# A nanobody against a nuclear transport factor 2 family protein

The target is a nuclear transport factor 2 family protein from Erythrobacteraceae.

Target sequence: MFSSVFKFSSRKATRQQCIRDCVDCFNARDYKDAEVYFAEDVKVRDGNFREIRGRDELLRIEAEIARRFPDRKLTIDEMNNHRGSVLVRGHFESRFDEVAGLALWQVEFEGNRISRVDVTRDQQQITLPKFAVTVAA

Starting nanobody, numbered sequentially along the chain: QVQLVESGGGLVQAGGSLRLSCAASGISSSKMDMAWYRQDPGKQRALVARIRRDGSTDYDDSVKGRFTISRDNAKNTVHLQMNSLKPEDTAVYYCNANLRHMGLDYWGQGTQVTVSS

Here is the predicted structure of the unmutated complex.
């Protein structure tokens, strides 16, 4: 009989799995399924203090950037836990120079859901908040 | 909201077959660990079969070789094919969707399976 008792998962391990699942959803263009990984009032900010507010807006902008750059794919290279946040290093694959390359994220959580993301990239590279400014109506 | 709706239960003679279905809405079953549990009167629910997000499966020893869990992503459903049924398979069967690291745990209303000798 398979036991109904799950082995505990550390909060750090569950948070890293949340980030991996979220990235998998974005790469697969499964934005509705990505909803469970974010707090409703999530905030995403870059180094120039541009900010996306709210889960619905975040997912809309992710869908838009994926349409604009269809070869955009994120690969997580490393994750490190730090004081209730997760520091993520990854890179984007794309033929477009402003998309491709290194990105760094600091990810904060409310419970098990992502509540804040601070992204850092080189100035000439697109961040999601920077892209959001270009598609704002 | 996530909802799980079981169907396919009923009365069947020993040696017969039933196919249980679990229709999911509000989330893709492919993003969840999906399972069938059974409950006997006065007892806790016990795992019968599980299909994980990666497609791997687990079965209780008493049903191995007789029951098959499967997922149909196009219809967002999970099935339990129950063959060579025995009277001891009589129970209420529950569909479960679980995403442990997110603290998500969803249950259907259950469907009665009764196997007569």
């Amino acid at each position: 009989m398979f036991s109904s008792v799950f082995k505990f998962s550390s909060r750090k391990a569950t948070r890293q799995q949340c980030i991996r699942d979220c990235v998998d959803c974005f790469n697969a263009r499964d934005y509705k399924d990505a909803e469970v990984y974010f707090a409703e009032d999530v905030k995403v900010r870059d180094g120039n203090f541009r900010e996306i507010r709210g889960r619905d807006e975040l997912l809309r902008i992710e869908a838009e950037i994926a349409r604009r750059f269809p070869d955009r794919k994120l690969t997580i290279d490393e994750m490190n836990n730090h004081r209730g946040s997760v520091l993520v290093r990854g890179h984007f694959e794309s033929r477009f120079d402003e998309v491709a390359g290194l990105a760094l994220w600091q990810v904060e959580f409310e419970g098990n859901r992502i509540s804040r993301v601070d992204v850092t990239r080189d100035q000439q590279q697109i961040t999601l908040p920077k892209f959001a400014v270009t598609v704002a109506a | 909201q996530v909802q799980l709706v079981e169907s396919g239960g009923g009365l069947v003679q020993a040696g017969g077959s039933l196919r249980l279905s679990c229709a999911a809405s509000g989330i893709s079953s492919s993003k969840m660990d999906m399972a069938w549990y059974r409950q006997d009167p006065g007892k806790q629910r016990a795992l019968v079969a599980r299909i994980r997000r990666d497609g791997s499966t687990d079965y209780d020893d008493s049903v191995k070789g007789r029951f098959t869990i499967s997922r149909d992503n196009a219809k967002n459903t999970v099935h339990l094919q129950m063959n060579s049924l025995k009277p001891e398979d009589t129970a209420v069967y529950y569909c479960n969707a679980n995403l442990r690291h997110m603290g998500l745990d969803y249950w259907g209303q259950g469907t009665q399976v009764t196997v007569s000798s």

Every structure and binding outcome here is a computed prediction, and none comes from an experiment.

## CDR2 and its surroundings

Step 1 gives the nanobody isoleucine in place of Arg50 (CDR2) and threonine in place of Gly103 (CDR3). The original residues only graze target Phe2 and Asn112, respectively. Would this variant be predicted to bind better or worse than the starting design?

Result: Far worse, with no reliable pose. Such faint contacts do not explain the loss, although glycine may allow a bend in CDR3 that branched threonine resists. The starting sequence remains the working design.

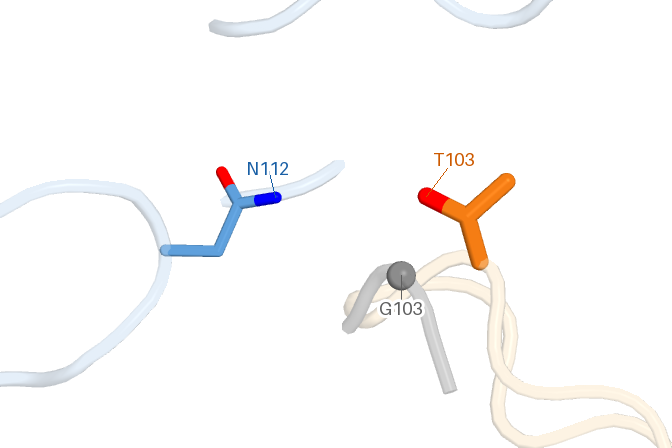
Threonine in place of Gly103 near target Asn112, with the old side chain gray, the new one orange and target residues blue. In every panel, a dashed line is a polar contact in that particular model; some don't hold up in repeat predictions, and the text doesn't count them.

Step 2 tries tyrosine in place of Arg50 and lysine in place of Arg53, the CDR2 residue that forms a salt bridge with target Asp21. True or false: the nanobody is no longer predicted to bind as well.

Result: True, it is predicted to bind less well, and its placement is uncertain. Lysine keeps the charge but may miss the reach and geometry of arginine's guanidinium group. Neither mutation is kept.

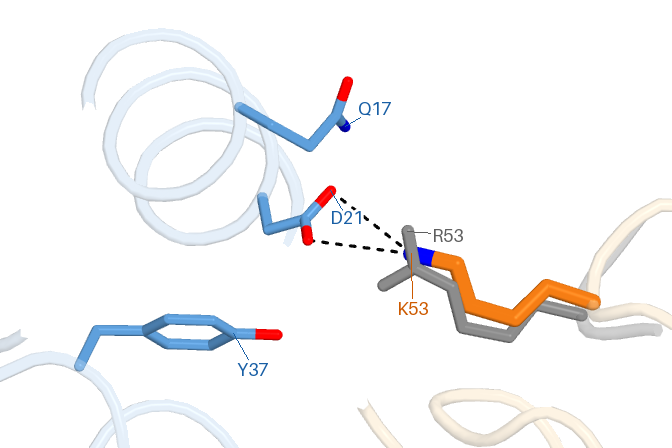
Lysine in place of Arg53, with target Gln17, Asp21 and Tyr37.

## Where CDR1 and CDR3 meet the target

Step 3 puts arginine in place of Lys31 (CDR1) and histidine in place of Arg100 (CDR3). Lys31 rests against target Asp30 and Asp33, pairing its charge with Asp30. Arg100 lies against target Lys7 and hydrogen-bonds to its backbone. True or false: these mutations strengthen predicted binding.

Result: True, predicted binding improves, and this becomes the working design. Arg31 keeps the old contacts, reaches target Cys25 and adds a salt bridge to Asp33, while His100 has no lasting contact. Arginine's broad charged tip plausibly suits this acidic patch, but the two mutations are not tested apart.

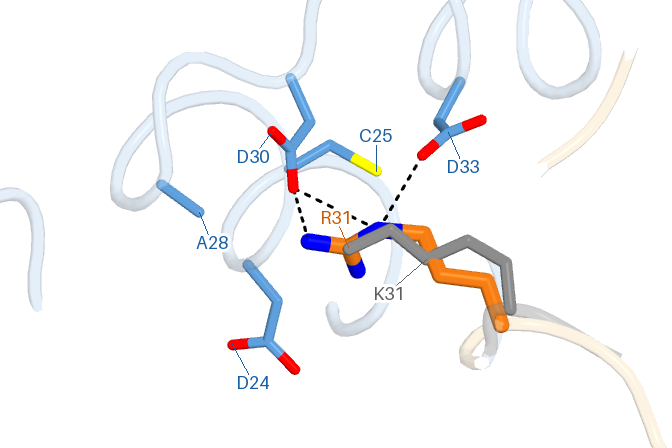
Arginine in place of Lys31, with target Cys25, Asp30 and Asp33.

Step 4 uses isoleucine in place of Ser28 (CDR1) and arginine in place of His100. Ser28 hydrogen-bonds to target Asp33 through both backbone and side chain, while His100 has no regular partner. Is the target now predicted to be held more firmly?

Result: No, far less firmly in the model, which finds no convincing pose. Arg100 was compatible with a pose at the start, so suspicion falls on isoleucine, which has no hydroxyl to offer Asp33. The working design stands.

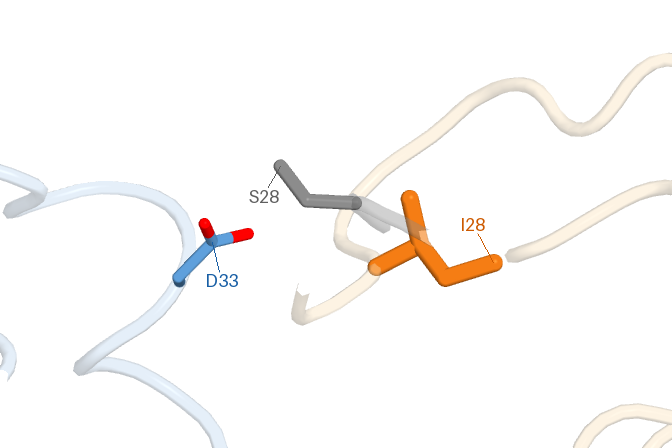
Isoleucine in place of Ser28, laid onto the earlier pose beside target Asp33.

Step 5 has lysine in place of Arg31 and tyrosine in place of Met102 (CDR3). Arg31 covers the acidic patch, and Met102 nestles among target Cys18, Tyr37, Asn112 and Arg113. Should predicted binding be better or worse?

Result: Much worse, with no dependable placement, so both are dropped. Lys31 served in the starting design, which suggests that a rigid ring fits poorly where flexible methionine sits.

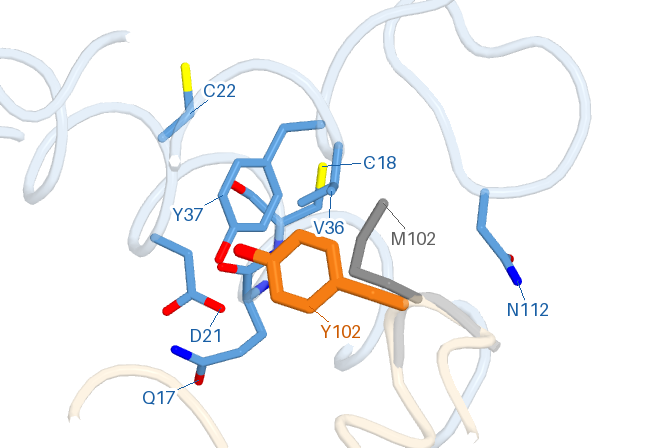
Tyrosine in place of Met102, laid onto the earlier pose among target Cys18, Tyr37 and Asn112.

Step 6 brings tryptophan in place of Arg31 and threonine in place of Arg53. The first arginine pairs with target Asp30 and Asp33, the second with Asp21. True or false: predicted binding falls below that of the working design.

Result: True, it falls steeply, and no clear pose emerges. Neither replacement can form a salt bridge, which probably leaves the target's aspartates without compensation. The variant is set aside.

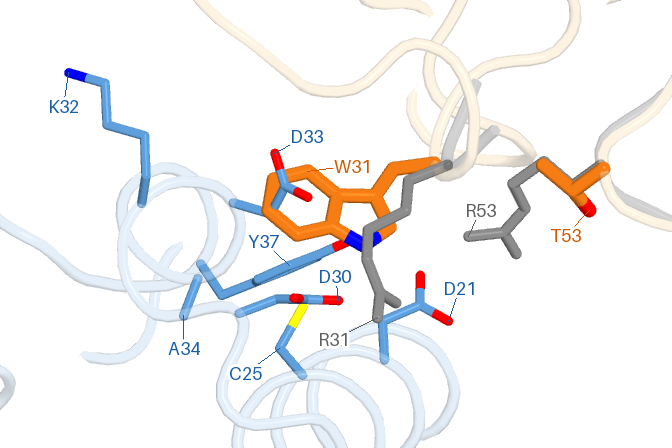
Tryptophan in place of Arg31 and threonine in place of Arg53, laid onto the earlier pose near target Asp21, Asp30 and Asp33.

Step 7 tests tyrosine in place of Arg31, at the acidic patch, and glutamine in place of Leu99, the CDR3 residue leaning on target Tyr37. True or false: the pair strengthens predicted binding.

Result: False; predicted binding is far weaker and the pose unresolved. Losing the charge could be responsible, as could setting a polar amide against the aromatic ring. Neither is retained.

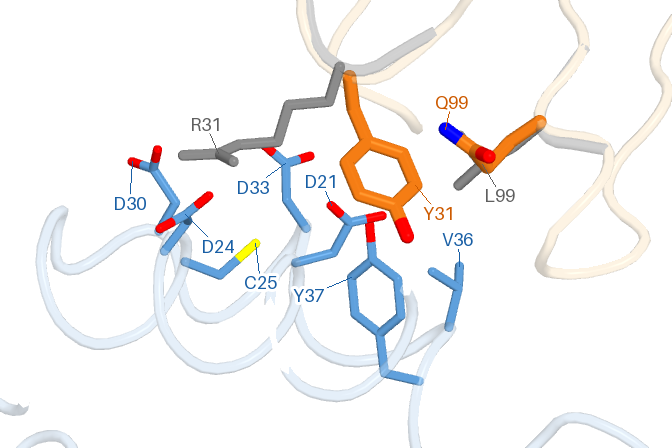
Tyrosine in place of Arg31 and glutamine in place of Leu99, laid onto the earlier pose near target Asp30, Asp33 and Tyr37.

## The helix carrying target Asp21

Step 8 puts isoleucine in place of His100 and glutamine in place of His101. His100 has no settled contact, whereas His101 lies along target Thr14, Gln17 and Cys18 and hydrogen-bonds to Asp21. Might the modelled grip be firmer?

Result: No, it is modelled as much looser, with no trustworthy pose. Glutamine can hydrogen-bond, but may not reproduce the fit of a flat ring against this helix. Both histidines stay.

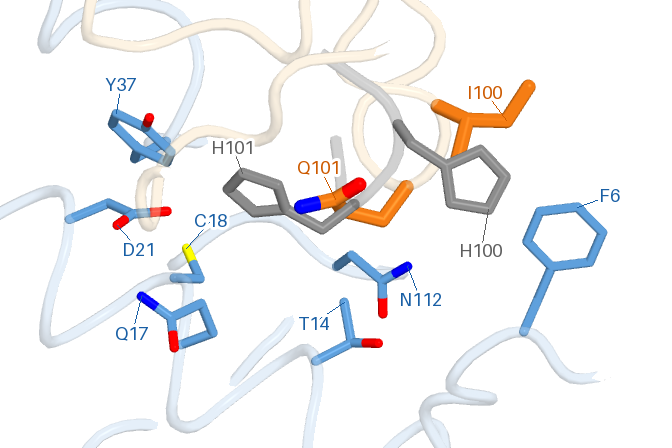
Glutamine in place of His101 and isoleucine in place of His100, with target Phe6, Thr14, Gln17, Cys18 and Asp21.

Step 9 tries arginine in place of Met34 (CDR1), which makes no sustained target contact, and lysine in place of Arg53, the partner of target Asp21. Would the prediction be better or worse?

Result: Far worse, without a credible pose, and the variant is discarded. Lysine at 53 again accompanies a loss. However, the Met34 position usually points into a nanobody's core, where a charge could disturb the fold.

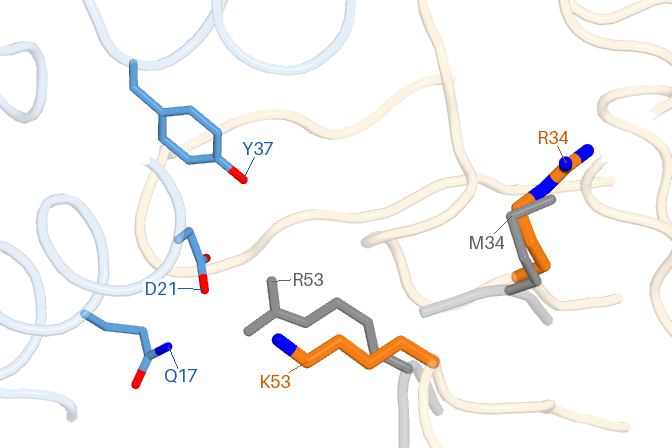
Lysine in place of Arg53 and arginine in place of Met34, with target Gln17, Asp21 and Tyr37.

Step 10 uses glycine in place of the unengaged His100 and asparagine in place of His101, which contacts the target helix from Thr14 to Asp21. True or false: the nanobody is expected to bind less well.

Result: True, it is expected to bind much less well, and it cannot be placed with confidence. Asparagine may cover too little of the helix, and glycine may slacken the loop. Neither carries forward.

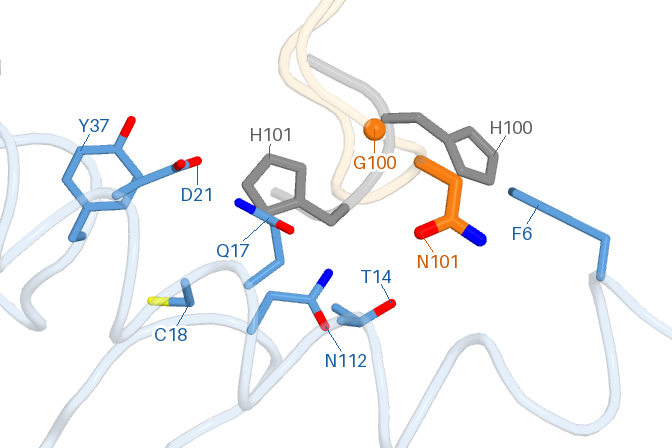
Asparagine in place of His101 and glycine in place of His100, laid onto the earlier pose near target Phe6, Gln17 and Asp21.

Step 11 combines proline in place of Leu99 with asparagine in place of His101, changing the partners of target Tyr37 and Asp21. True or false: computed binding gets stronger.

Result: False; computed binding drops sharply, with no definite pose. Proline could distort CDR3, but the repeated losses whenever His101 changes also suggest that its ring matters. The working design is unchanged.

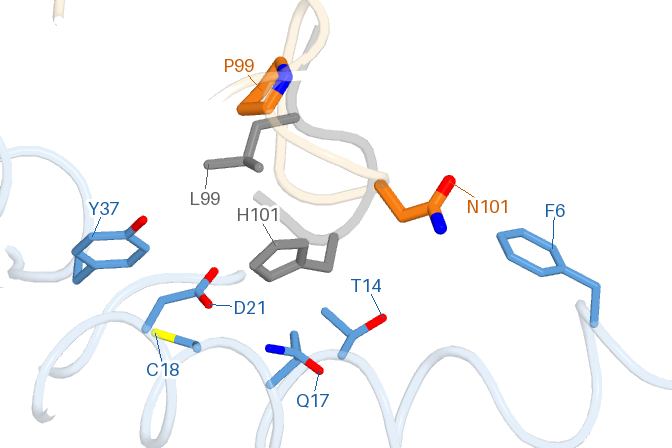
Asparagine in place of His101 and proline in place of Leu99, laid onto the earlier pose near target Gln17, Asp21 and Tyr37.

## CDR1 beside target Asp30 and Asp33

Step 12 has threonine in place of both Ser28, which hydrogen-bonds to target Asp33, and Leu99, which rests on target Tyr37. Does the prediction show a firmer hold?

Result: No, the predicted hold is far weaker, and no reliable pose appears. Threonine preserves the hydroxyl at 28, so the likelier problem is a shorter, more polar residue facing Tyr37. The pair is dropped.

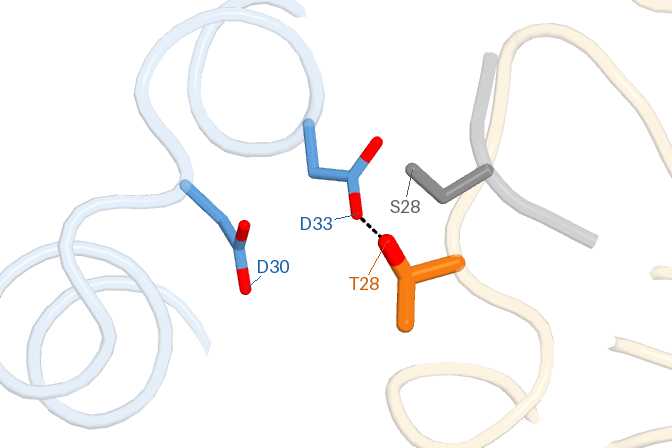
Threonine in place of Ser28, with target Asp30 and Asp33.

Step 13 puts glutamate in place of Arg31 and tyrosine in place of Arg53, changing the salt-bridge partners of target Asp30, Asp33 and Asp21. Is the variant predicted to bind better or worse?

Result: Far worse, with its position undetermined, so it is not kept. Glutamate would be expected to repel the acidic patch, and tyrosine offers Asp21 no countercharge.

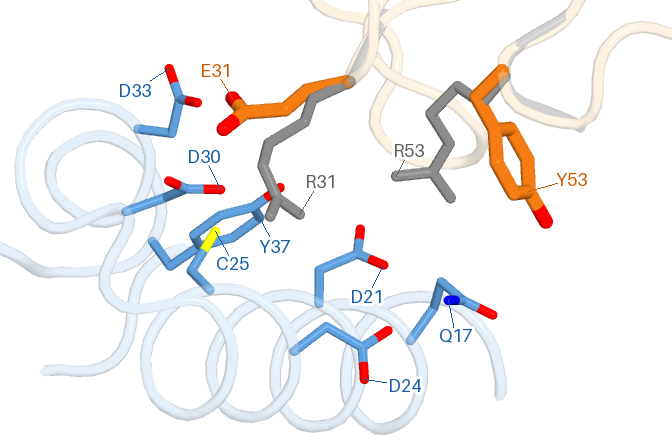
Glutamate in place of Arg31 and tyrosine in place of Arg53, laid onto the earlier pose near target Asp21, Asp30 and Asp33.

Step 14 pairs threonine in place of Ser28, the hydrogen-bond partner of target Asp33, with tyrosine in place of Met32, a CDR1 residue with no stable target contact. True or false: predicted binding no longer matches the working design's strength.

Result: False; it is predicted to bind better, and becomes the working design. Thr28 preserves the bonding to Asp33, and Tyr32 brushes target Asp33 and Val36. Binder His101 gains a backbone hydrogen bond to target Asn112 but loses contact with Cys18. The loops may settle slightly differently, though neither mutation can be credited alone.

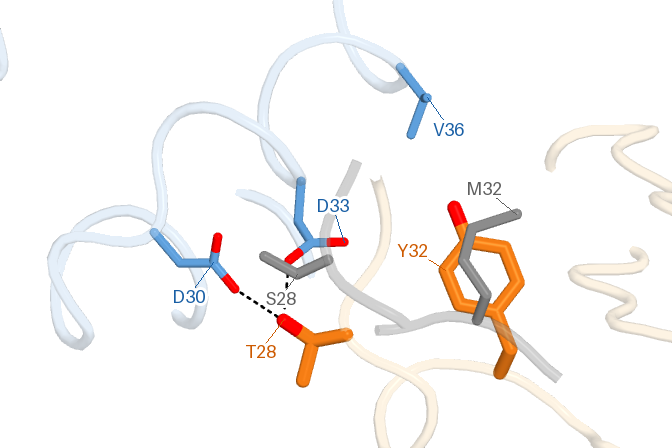
Threonine in place of Ser28 and tyrosine in place of Met32, with target Asp30, Asp33 and Val36.

Step 15 tries glutamine in place of Arg31 and arginine in place of His100. In the current model, Arg31 touches target Cys25, Asp30 and Asp33 with a salt bridge to Asp30, and His100 rests on target Phe6. True or false: this strengthens predicted binding.

Result: False; predicted binding weakens greatly and the pose is uncertain. Neutral glutamine probably cannot substitute for a positive charge among the aspartates. Both mutations are left behind.

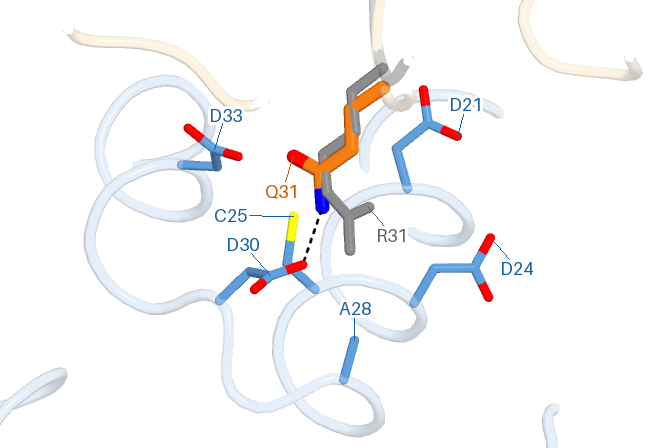
Glutamine in place of Arg31, with target Cys25, Asp30 and Asp33.

## Target Val36, Tyr37 and the N-terminal segment

Step 16 uses isoleucine in place of Arg53, which pairs with target Asp21, and tyrosine in place of Leu99, which contacts target Tyr37. Is the modelled complex held together more firmly?

Result: No, much less firmly in the prediction, with no convincing arrangement. The salt bridge is no longer possible, and the larger ring may crowd Tyr37. The working design stays.

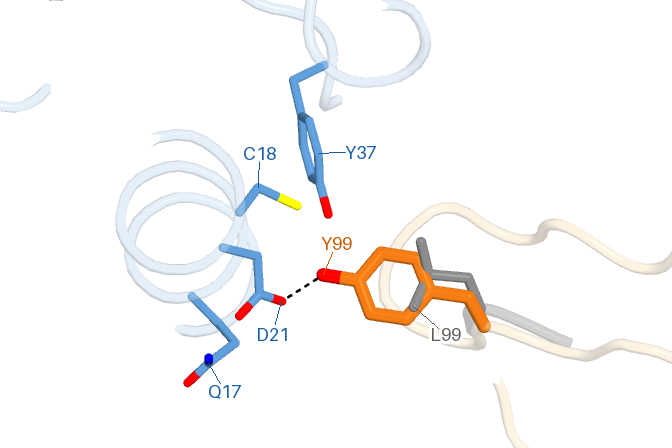
Tyrosine in place of Leu99, with target Gln17, Cys18, Asp21 and Tyr37.

Step 17 restores serine in place of Thr28, bonded to target Asp33, and arginine in place of His100, which lies on target Phe6. Would predicted binding be better or worse?

Result: Neither; it is about the same, so the working design is retained. Ser28 keeps the bonding to Asp33. Arg100 contacts target Lys7 and Phe8 and hydrogen-bonds to the Lys7 backbone, while binder His101 loses its bond to target Asn112. Both positions appear to accept either residue, which points indirectly to Arg31 and Tyr32 as the sources of the earlier gains.

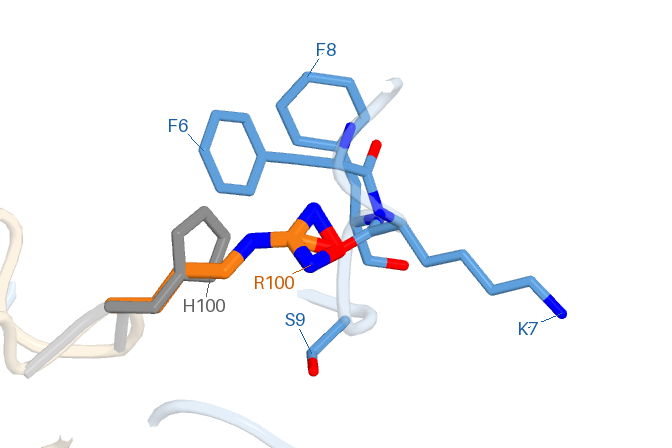
Arginine in place of His100, with target Phe6, Lys7, Phe8 and Ser9.

Step 18 puts tyrosine in place of Arg50, now without a regular target contact, and isoleucine in place of Leu104, the CDR3 residue against target Val36. True or false: the nanobody is no longer predicted to bind as well.

Result: False; it is predicted to bind about as well, and the working design stays. Ile104 keeps the hydrophobic contact with Val36, and Tyr50 remains unengaged. Binder Asp58 now meets target Phe2, and binder His100 hydrogen-bonds to the backbone of target Lys7. The tolerance of Tyr50 here makes Lys53 the likelier cause of the loss in step 2.

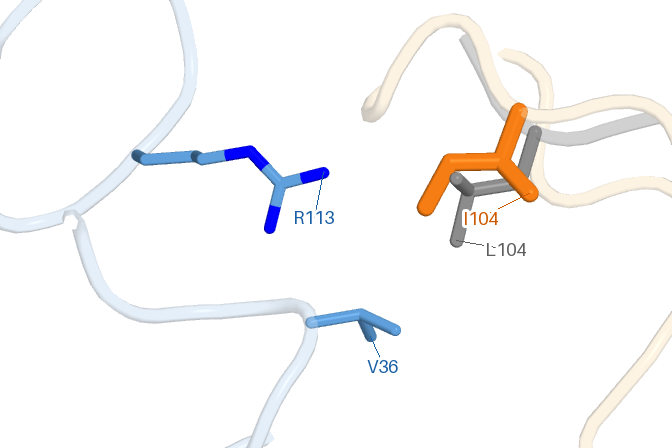
Isoleucine in place of Leu104, with target Val36 and Arg113.

## What this target wants from a binder

The best design overall comes from step 14 and carries Thr28, Arg31, Tyr32 and His100. It is predicted to bind far better than the starting nanobody, with moderate confidence in the modelled interface.

Its sequence: QVQLVESGGGLVQAGGSLRLSCAASGITSSRYDMAWYRQDPGKQRALVARIRRDGSTDYDDSVKGRFTISRDNAKNTVHLQMNSLKPEDTAVYYCNANLHHMGLDYWGQGTQVTVSS

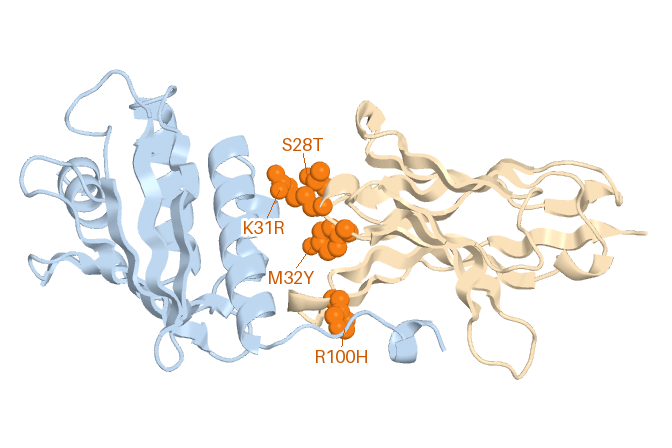
The whole final complex, with the target pale blue, the binder pale orange and side chains that differ from the start as orange spheres.

The predictions favor positive charge facing the target's aspartates: binder Arg31 at Asp30 and Asp33, and Arg53 at Asp21. They also favor a small hydroxyl residue, serine or threonine, at binder position 28 to bond with Asp33. Tyr32 is worth keeping, although its light contacts do not explain a benefit.

In CDR3, the favored residues are His101 along the helix bearing target Asp21, Leu99 against target Tyr37, and flexible Met102 among target Cys18, Tyr37, Asn112 and Arg113. Leucine or isoleucine at 104 suits target Val36. Position 100 can accept histidine or arginine, and position 50 arginine or tyrosine.

Because the mutations come in pairs, individual blame is an inference. Still, the predictions argue against neutral or acidic residues at 31, replacing Arg53 even with lysine, and losing the hydroxyl at 28. They also discourage amides at 101, tyrosine at 99 or 102, polar residues or proline at 99, and possibly a charge at 34 or a branched residue at 103.